# Swaps in a nanobody against Acinetobacter DsrH-like protein

The target is the DsrH-like protein from Acinetobacter.

Target sequence: MNRTLYLVQCCSSSTQNILAKLKQIYSDHDHVVFLGESVATLNQADLAPFSQRYCLETEQVLLNPDLVSTLTLLNYAQFADLVLQFERCISLK

Starting nanobody, numbered sequentially along the chain: QWQLVESGGGLVQAGGSLRLSCTASGFSISSYYMGWYRQTAGNEREWVAFIAIWGILAYADSVKGRFTISRDNAKNTVYLQMNSLKPEDTAVYYCAAQGSSEEDSGMYWGQGTPVTVSS

Modelled complex:
Amino acid sequence: MNRTLYLVQCCSSSTQNILAKLKQIYSDHDHVVFLGESVATLNQADLAPFSQRYCLETEQVLLNPDLVSTLTLLNYAQFADLVLQFERCISLK
Amino acid sequence: QWQLVESGGGLVQAGGSLRLSCTASGFSISSYYMGWYRQTAGNEREWVAFIAIWGILAYADSVKGRFTISRDNAKNTVYLQMNSLKPEDTAVYYCAAQGSSEEDSGMYWGQGTPVTVSS
């Protein structure tokens, strides 16, 4: 099972370039967590290509409220479980 | 050669403490998500504790308040301080490192260190 966990950890000014790269390599078995500043600039079109998408509960305040129901919020234990269950993990910064 | 080596396991009475160590060679732990798992005979490995690259900590509910994960980047070592040990903590404890760069995106496992908690 070749699935990848992507961690989008870029600054807000890089987010669109990182999303364009991710869109080209993301497959339906892959998961993506948006972290830090990248969370603040997301809109629905940004998320649409990524079927399995996550944000931390502690960073929910950065997220556009309209998006909260469209992705999965993780507490720290759930984040740890996700990171440690993938055999391949790539941070995009 | 990339390697994780656990140490510090042993026999301890219930209520006692142990400190596990996991030393990495061939890579720097500062660039990895680090975790501890444990496994009893006939069962799958159970996640126990986690430390993210930037320092976020997480624990399984069964060990919260009793176990503490920490790291010393200068010694390239991750620790698991286990206090108030119970017989159900008896297991082989494994250290794990999850890479996240394009050059090194995989997960690495140690060989484990056994812990026995007697009642």

All structures and binding changes here are computer predictions, not laboratory measurements.

## 1. Q98R

Q98R, in CDR3, ranks higher than the starting design and becomes the incumbent. The glutamine lies against target V83 and C89. Arginine keeps those contacts and adds hydrogen bonds to the backbone of target V83 and F86, where a helix gives way to a loop. Exposed carbonyls at a helix end suit a long, positive hydrogen-bond donor, which probably outweighs the loss of binder Y37's hydrogen bond to the target L84 backbone.

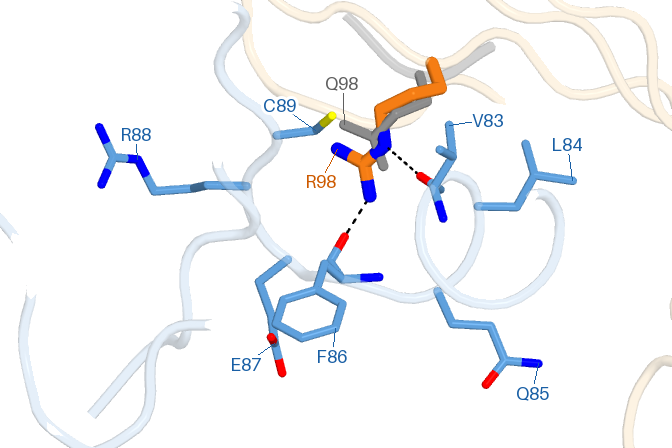
Q98R, with the old side chain in gray, the new one in orange and target residues V83 through C89 in blue. These views use one predicted model apiece and draw its polar contacts as dashes; some don't hold up in repeat predictions, and the text doesn't count them.

## 2. L57T+M107L

L57T+M107L ranks about level with the incumbent and is not kept. Binder position 57, in CDR2, only grazes target Y76 with either side chain. In CDR3, leucine rests on target L84 as methionine does, so this hydrophobic contact seems to accept either.

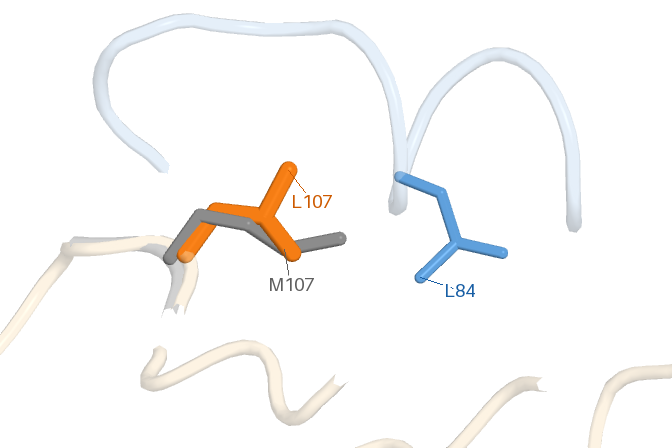
M107L beside target L84.

## 3. E102D

The calculation disfavors E102D. The CDR3 glutamate forms a salt bridge with target K21 and leans on target I90. Aspartate loses the bridge and hardly reaches I90, presumably because it is a methylene shorter. Added contact between binder W47 and target L84 does not compensate.

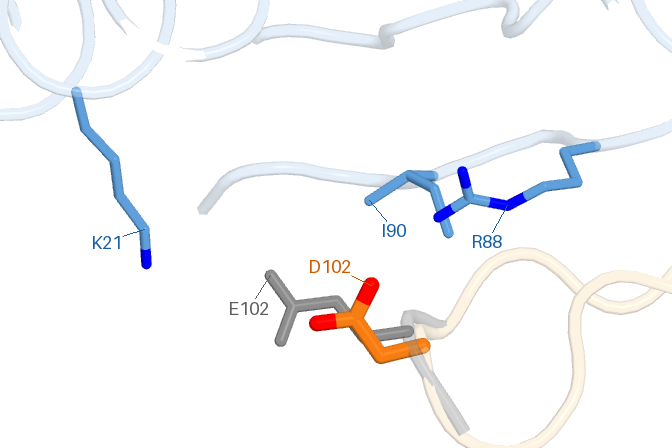
E102D with target K21, R88 and I90.

## 4. L57P+R98Q

L57P+R98Q ranks far lower, and the nanobody cannot be placed reliably on the target. Reverting binder R98 removes the side chain that hydrogen-bonds to target V83 and F86. Binder L57 has little contact to lose, but proline could distort the CDR2 backbone, so both swaps may contribute.

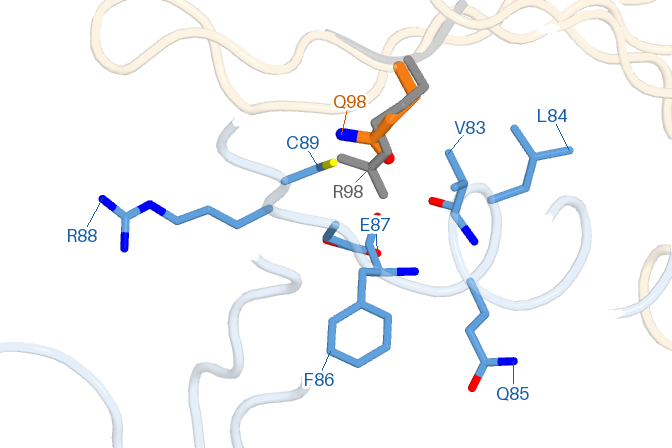
R98Q near target V83, F86 and C89.

## 5. F50M+G99L

F50M+G99L is strongly disfavored, with no trustworthy binding geometry. In the incumbent, CDR2 residue F50 covers F79, A80, V83 and L84 on the target helix, while binder G99 just brushes target C89. Flexible methionine may cover that patch less well, or leucine may hinder a CDR3 conformation that glycine allows.

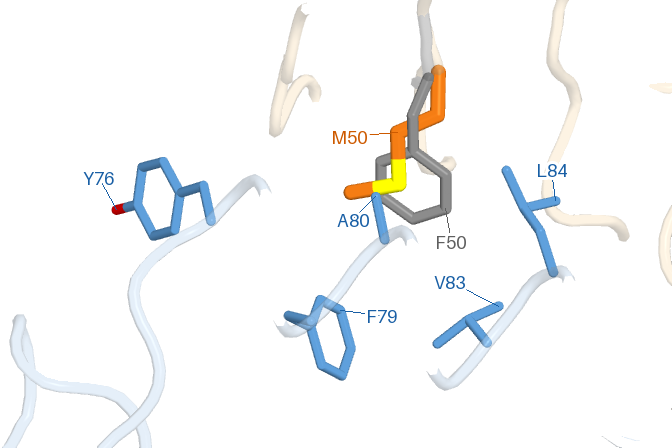
F50M overlaid on the earlier design's pose, with target F79, A80, V83 and L84.

## 6. R98L+S100T

With R98L+S100T, the design ranks much lower and its placement becomes uncertain. Leucine cannot donate the hydrogen bonds that binder R98 makes to the target backbone. Threonine adds a branch where binder S100 meets target C89 and pairs backbones with target S91. The step does not separate these possible costs.

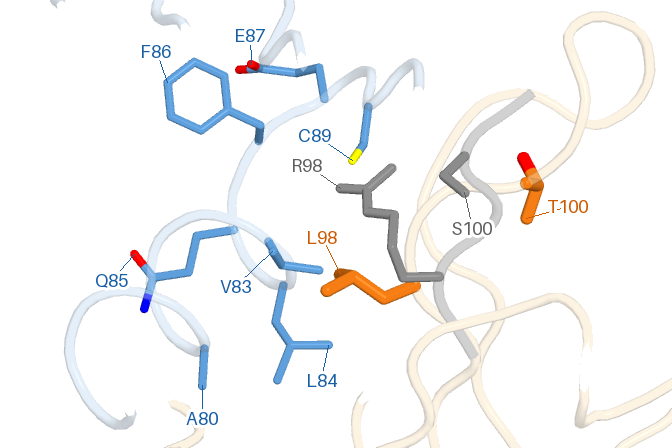
R98L+S100T on the earlier design's pose, near target V83, F86 and C89.

## 7. S100D+S105D

S100D+S105D is favored by the calculation, and both CDR3 swaps join the incumbent. Binder D100 keeps the serine's contact with target C89 and its backbone hydrogen bond to target S91, and now also nestles against S91. Binder D105 trades a backbone hydrogen bond with target C89 for a salt bridge to target R88 and contact with I90.

Elsewhere, binder W47 gains a hydrogen bond to target D81 and contact with L84, and binder Y33 reaches target F79. Binder W54 and R98 lose their packing against target Q9 and V83, respectively. Charge pairing with R88 is a plausible source of the gain, though neither swap is tested alone.

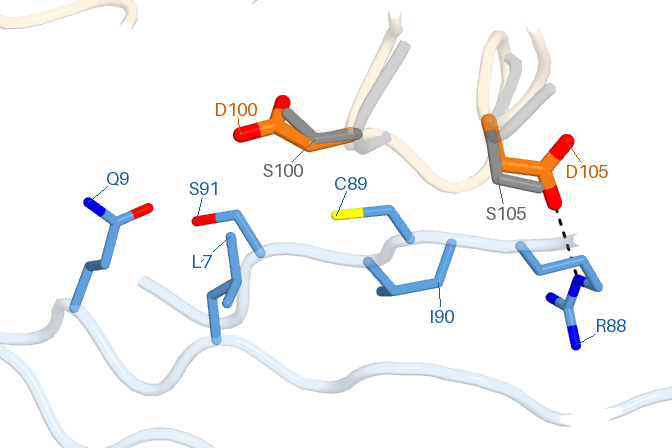
S100D+S105D along target R88, C89, I90 and S91.

## 8. Y33H

Y33H ranks higher and is carried forward. The CDR1 tyrosine touches target L7, F79 and V83, whereas histidine keeps only V83. Meanwhile, binder W54 regains contact with target Q9. A smaller ring may let its neighbors settle better, but the contacts alone do not explain the gain.

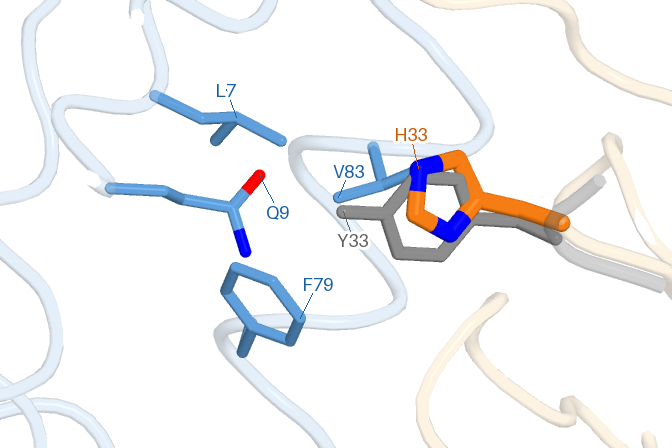
Y33H among target L7, Q9, F79 and V83.

## 9. D100W

The calculation strongly disfavors D100W and finds no dependable pose. Binder D100 sits close to the target strand at C89 and S91, with its backbone bonded to S91. A bulky indole probably cannot fit there without disturbing that pairing.

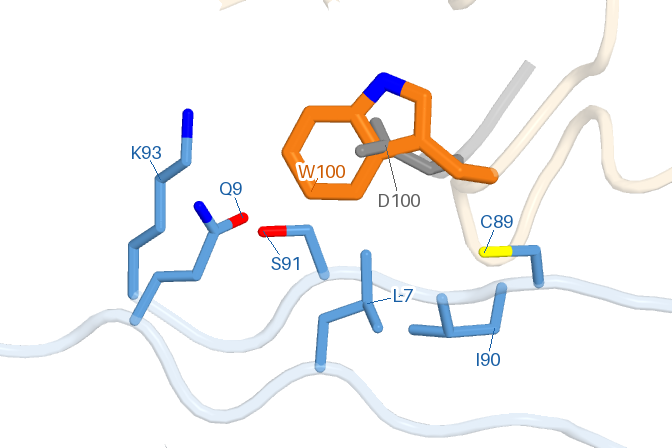
D100W superimposed on the earlier design's pose, beside target C89, I90 and S91.

## 10. F50I+A58V

F50I+A58V falls far below the incumbent, leaving the bound arrangement unresolved. Isoleucine removes the aromatic ring lying over target F79, A80, V83 and L84, while valine enlarges the small side chain facing target Y76. Both remain hydrophobic, so the likely problem is shape at one or both positions.

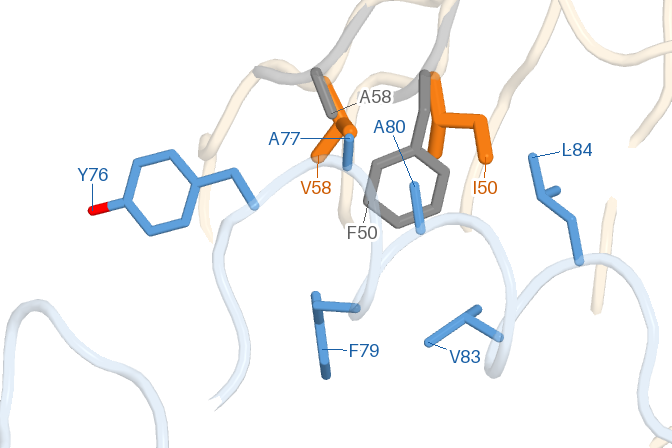
F50I+A58V on the earlier design's pose, with target Y76, F79, A80, V83 and L84.

## 11. A58S+R98Q

A58S+R98Q ranks far lower and yields no reliable complex. Serine brings a polar hydroxyl to the contact with target Y76, and glutamine replaces the arginine that bonds to the backbone of target V83 and F86. Step 1 suggests that losing arginine is part of the cost, while the serine's share is unknown.

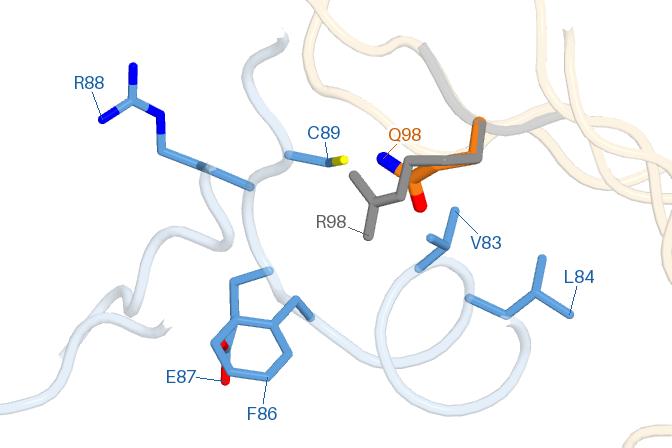
R98Q laid over the earlier design's pose, near target V83, F86 and C89.

## 12. W54Y

W54Y is heavily disfavored. The CDR2 tyrosine meets target Q9, L35 and F79, just as tryptophan does, and binder I56 gains contact with F79. However, binder R98 loses contact with target C89, and binder Y37 loses its hydrogen bond to the target L84 backbone, which the incumbent has recovered. The smaller ring may fill this site less completely and shift the interface.

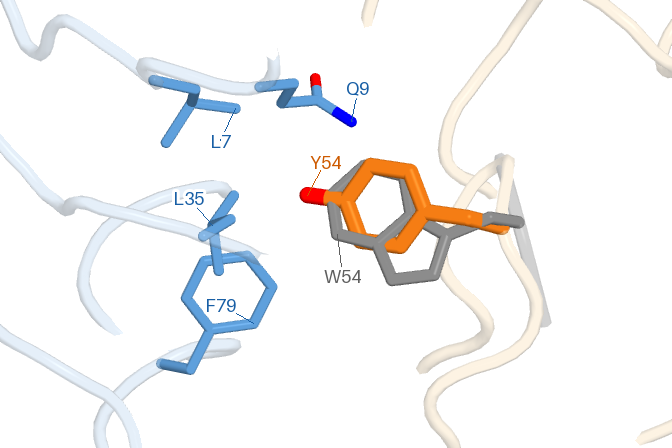
W54Y among target L7, Q9, L35 and F79.

## 13. A58M+E102F

A58M+E102F ranks much lower. Each new side chain touches more of the target: methionine adds F79 to Y76, and phenylalanine adds L92 to I90. Binder D100 also reaches target I90. The incumbent's E102 no longer bridges to target K21, so that bond is not at stake.

The losses fall in the nanobody framework. Y37 gives up its hydrogen bond to target L84, and W47 parts from target D81 and L84. The extra bulk may push the framework away from the helix.

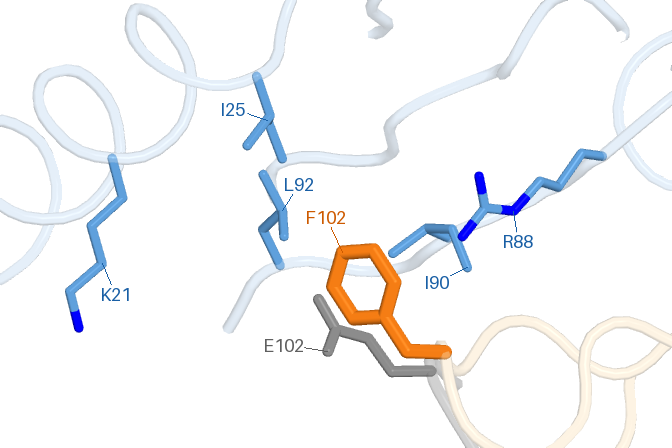
E102F with target K21, I90 and L92.

## 14. H33L+I56Y

The calculation ranks H33L+I56Y far lower and cannot settle on a binding mode. Binder H33 rests against target V83, and binder I56 against target Y76. Leucine may fit poorly where a flat ring sits, or the new tyrosine may crowd Y76.

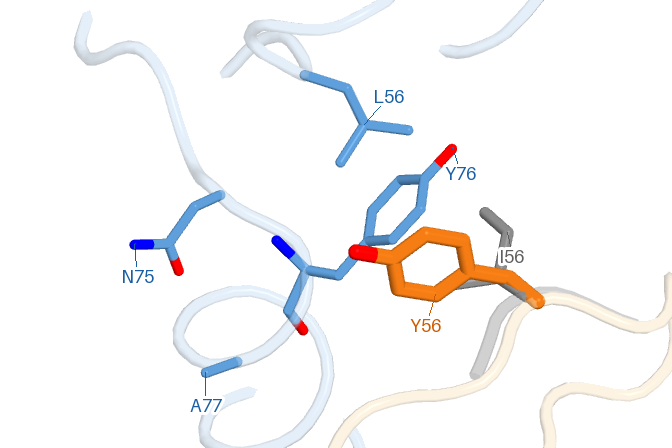
I56Y placed on the earlier design's pose, near target N75, Y76 and A77.

## 15. H33V+E102Q

H33V+E102Q is strongly disfavored, and the modelled complex is too uncertain to read. Valine replaces the ring at target V83 with a short branched group, and glutamine removes the charge beside target I90. Together with step 14, this hints that binder position 33 prefers a ring, although each step includes another swap.

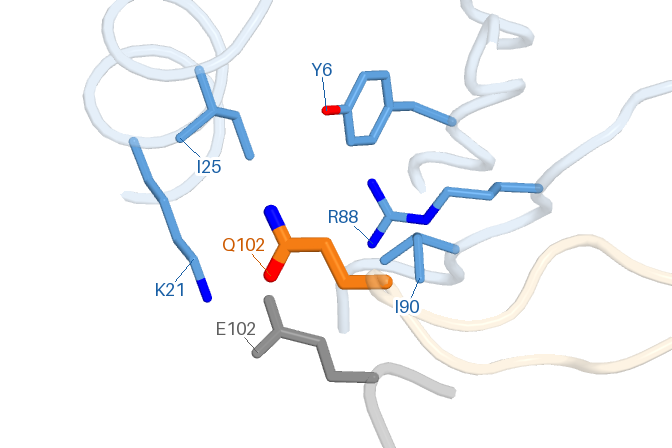
E102Q on the earlier design's pose, with target K21, R88 and I90.

## 16. Y59F

Y59F leaves the ranking essentially unchanged, and the incumbent stays. Either ring at this CDR2 position only skims target A77, so the hydroxyl appears to contribute little to the interface.

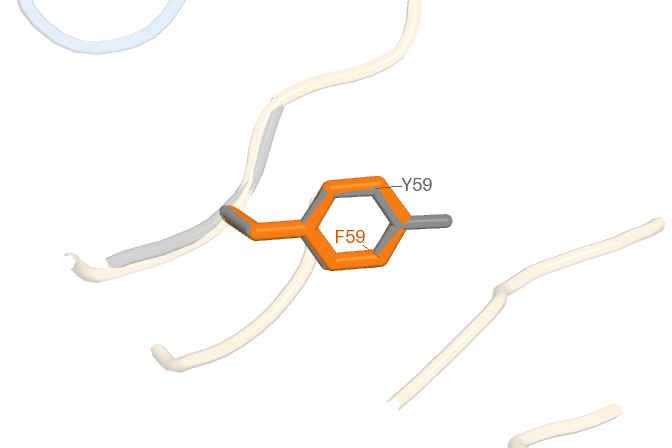
Y59F, with no target residue near enough to draw.

## 17. A58M+S101V

A58M+S101V ranks far below the incumbent. Binder position 101 remains at the fringe of target C89 and I90, while methionine again reaches target F79 as well as Y76. Binder Y37 switches its hydrogen bond from target L84 to D81, binder W47 exchanges target D81 and L84 for Y76, and binder R98 picks up target L84. The framework losses match those in step 13, which casts suspicion on the shared A58M without isolating it.

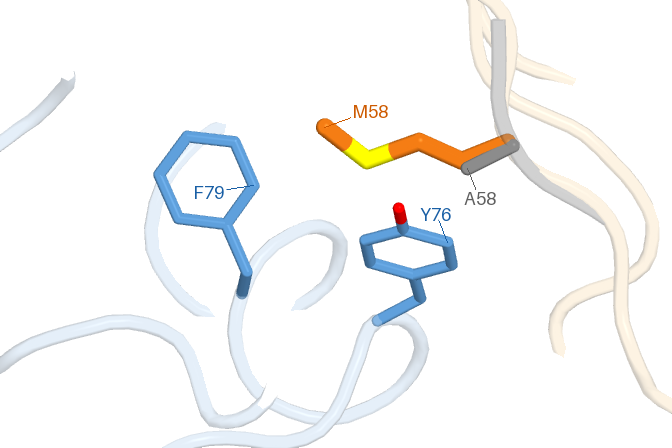
A58M beside target Y76 and F79, with the old binder overlaid on the new pose.

## 18. F50I

On its own, F50I is strongly disfavored and gives no credible placement. This swap is therefore enough to produce a drop like that in step 10, whatever A58V does. The target patch of F79, A80, V83 and L84 seems to need the broad face of phenylalanine rather than just any hydrophobic group.

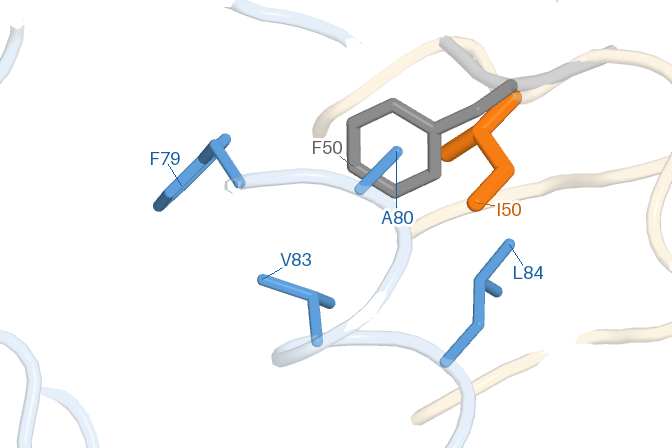
F50I superimposed on the earlier design's pose, facing target F79, A80, V83 and L84.

## 19. D100V

D100V ranks lower. Valine preserves the contacts with target C89 and S91, including the backbone hydrogen bond, so these do not account for the drop. A polar side chain may simply suit this spot better than a branched hydrophobic one.

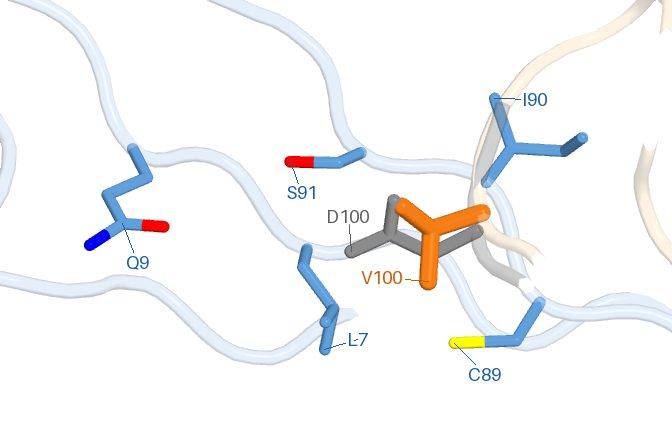
D100V next to target C89, I90 and S91.

## The final design

The best design is the incumbent from step 8, carrying Y33H+Q98R+S100D+S105D. It ranks far higher than the starting nanobody, and its interface is predicted with confidence.

Final sequence: QWQLVESGGGLVQAGGSLRLSCTASGFSISSYHMGWYRQTAGNEREWVAFIAIWGILAYADSVKGRFTISRDNAKNTVYLQMNSLKPEDTAVYYCAARGDSEEDDGMYWGQGTPVTVSS

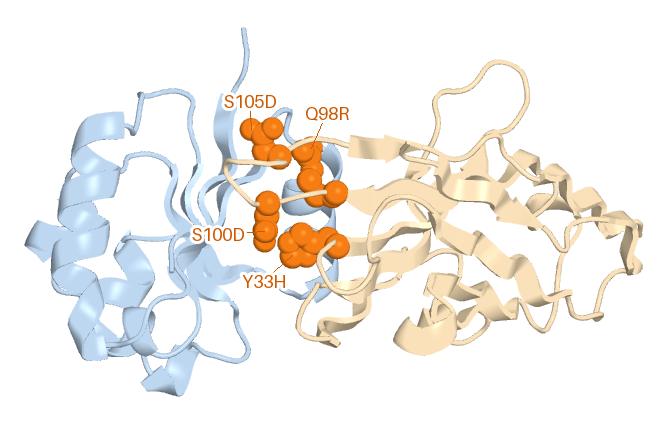
The final complex, with the target in pale blue, the binder in pale orange and the side chains changed from the start as orange spheres.

## What this target wants from a binder

Along the target helix from Y76 to L84, the predictions favor a closely fitted hydrophobic surface. Binder F50 supplies an aromatic face at its center, and W54 a large ring against target Q9, L35 and F79. Framework residues Y37 and W47 add packing and hydrogen bonds, while binder I56 and the small A58 meet target Y76. Histidine is preferred to tyrosine at binder position 33, and either methionine or leucine appears to serve at 107.

At the helix end and the following strand, the predictions favor polar CDR3 side chains. Arginine at 98 donates hydrogen bonds to the backbone of target V83 and F86. Aspartates at 100 and 105, favored as a pair, lie against target S91 and form a salt bridge with target R88, respectively. Beside target I90, glutamate at 102 outranks the shorter aspartate.

Single swaps argue against isoleucine at binder position 50, tyrosine at 54, and tryptophan or valine at 100. Paired swaps suggest, less firmly, avoiding replacement of R98, extra bulk at 58 and aliphatic residues at 33. Added contacts do not reliably improve predicted binding, particularly when the framework's bonds to the helix are disturbed.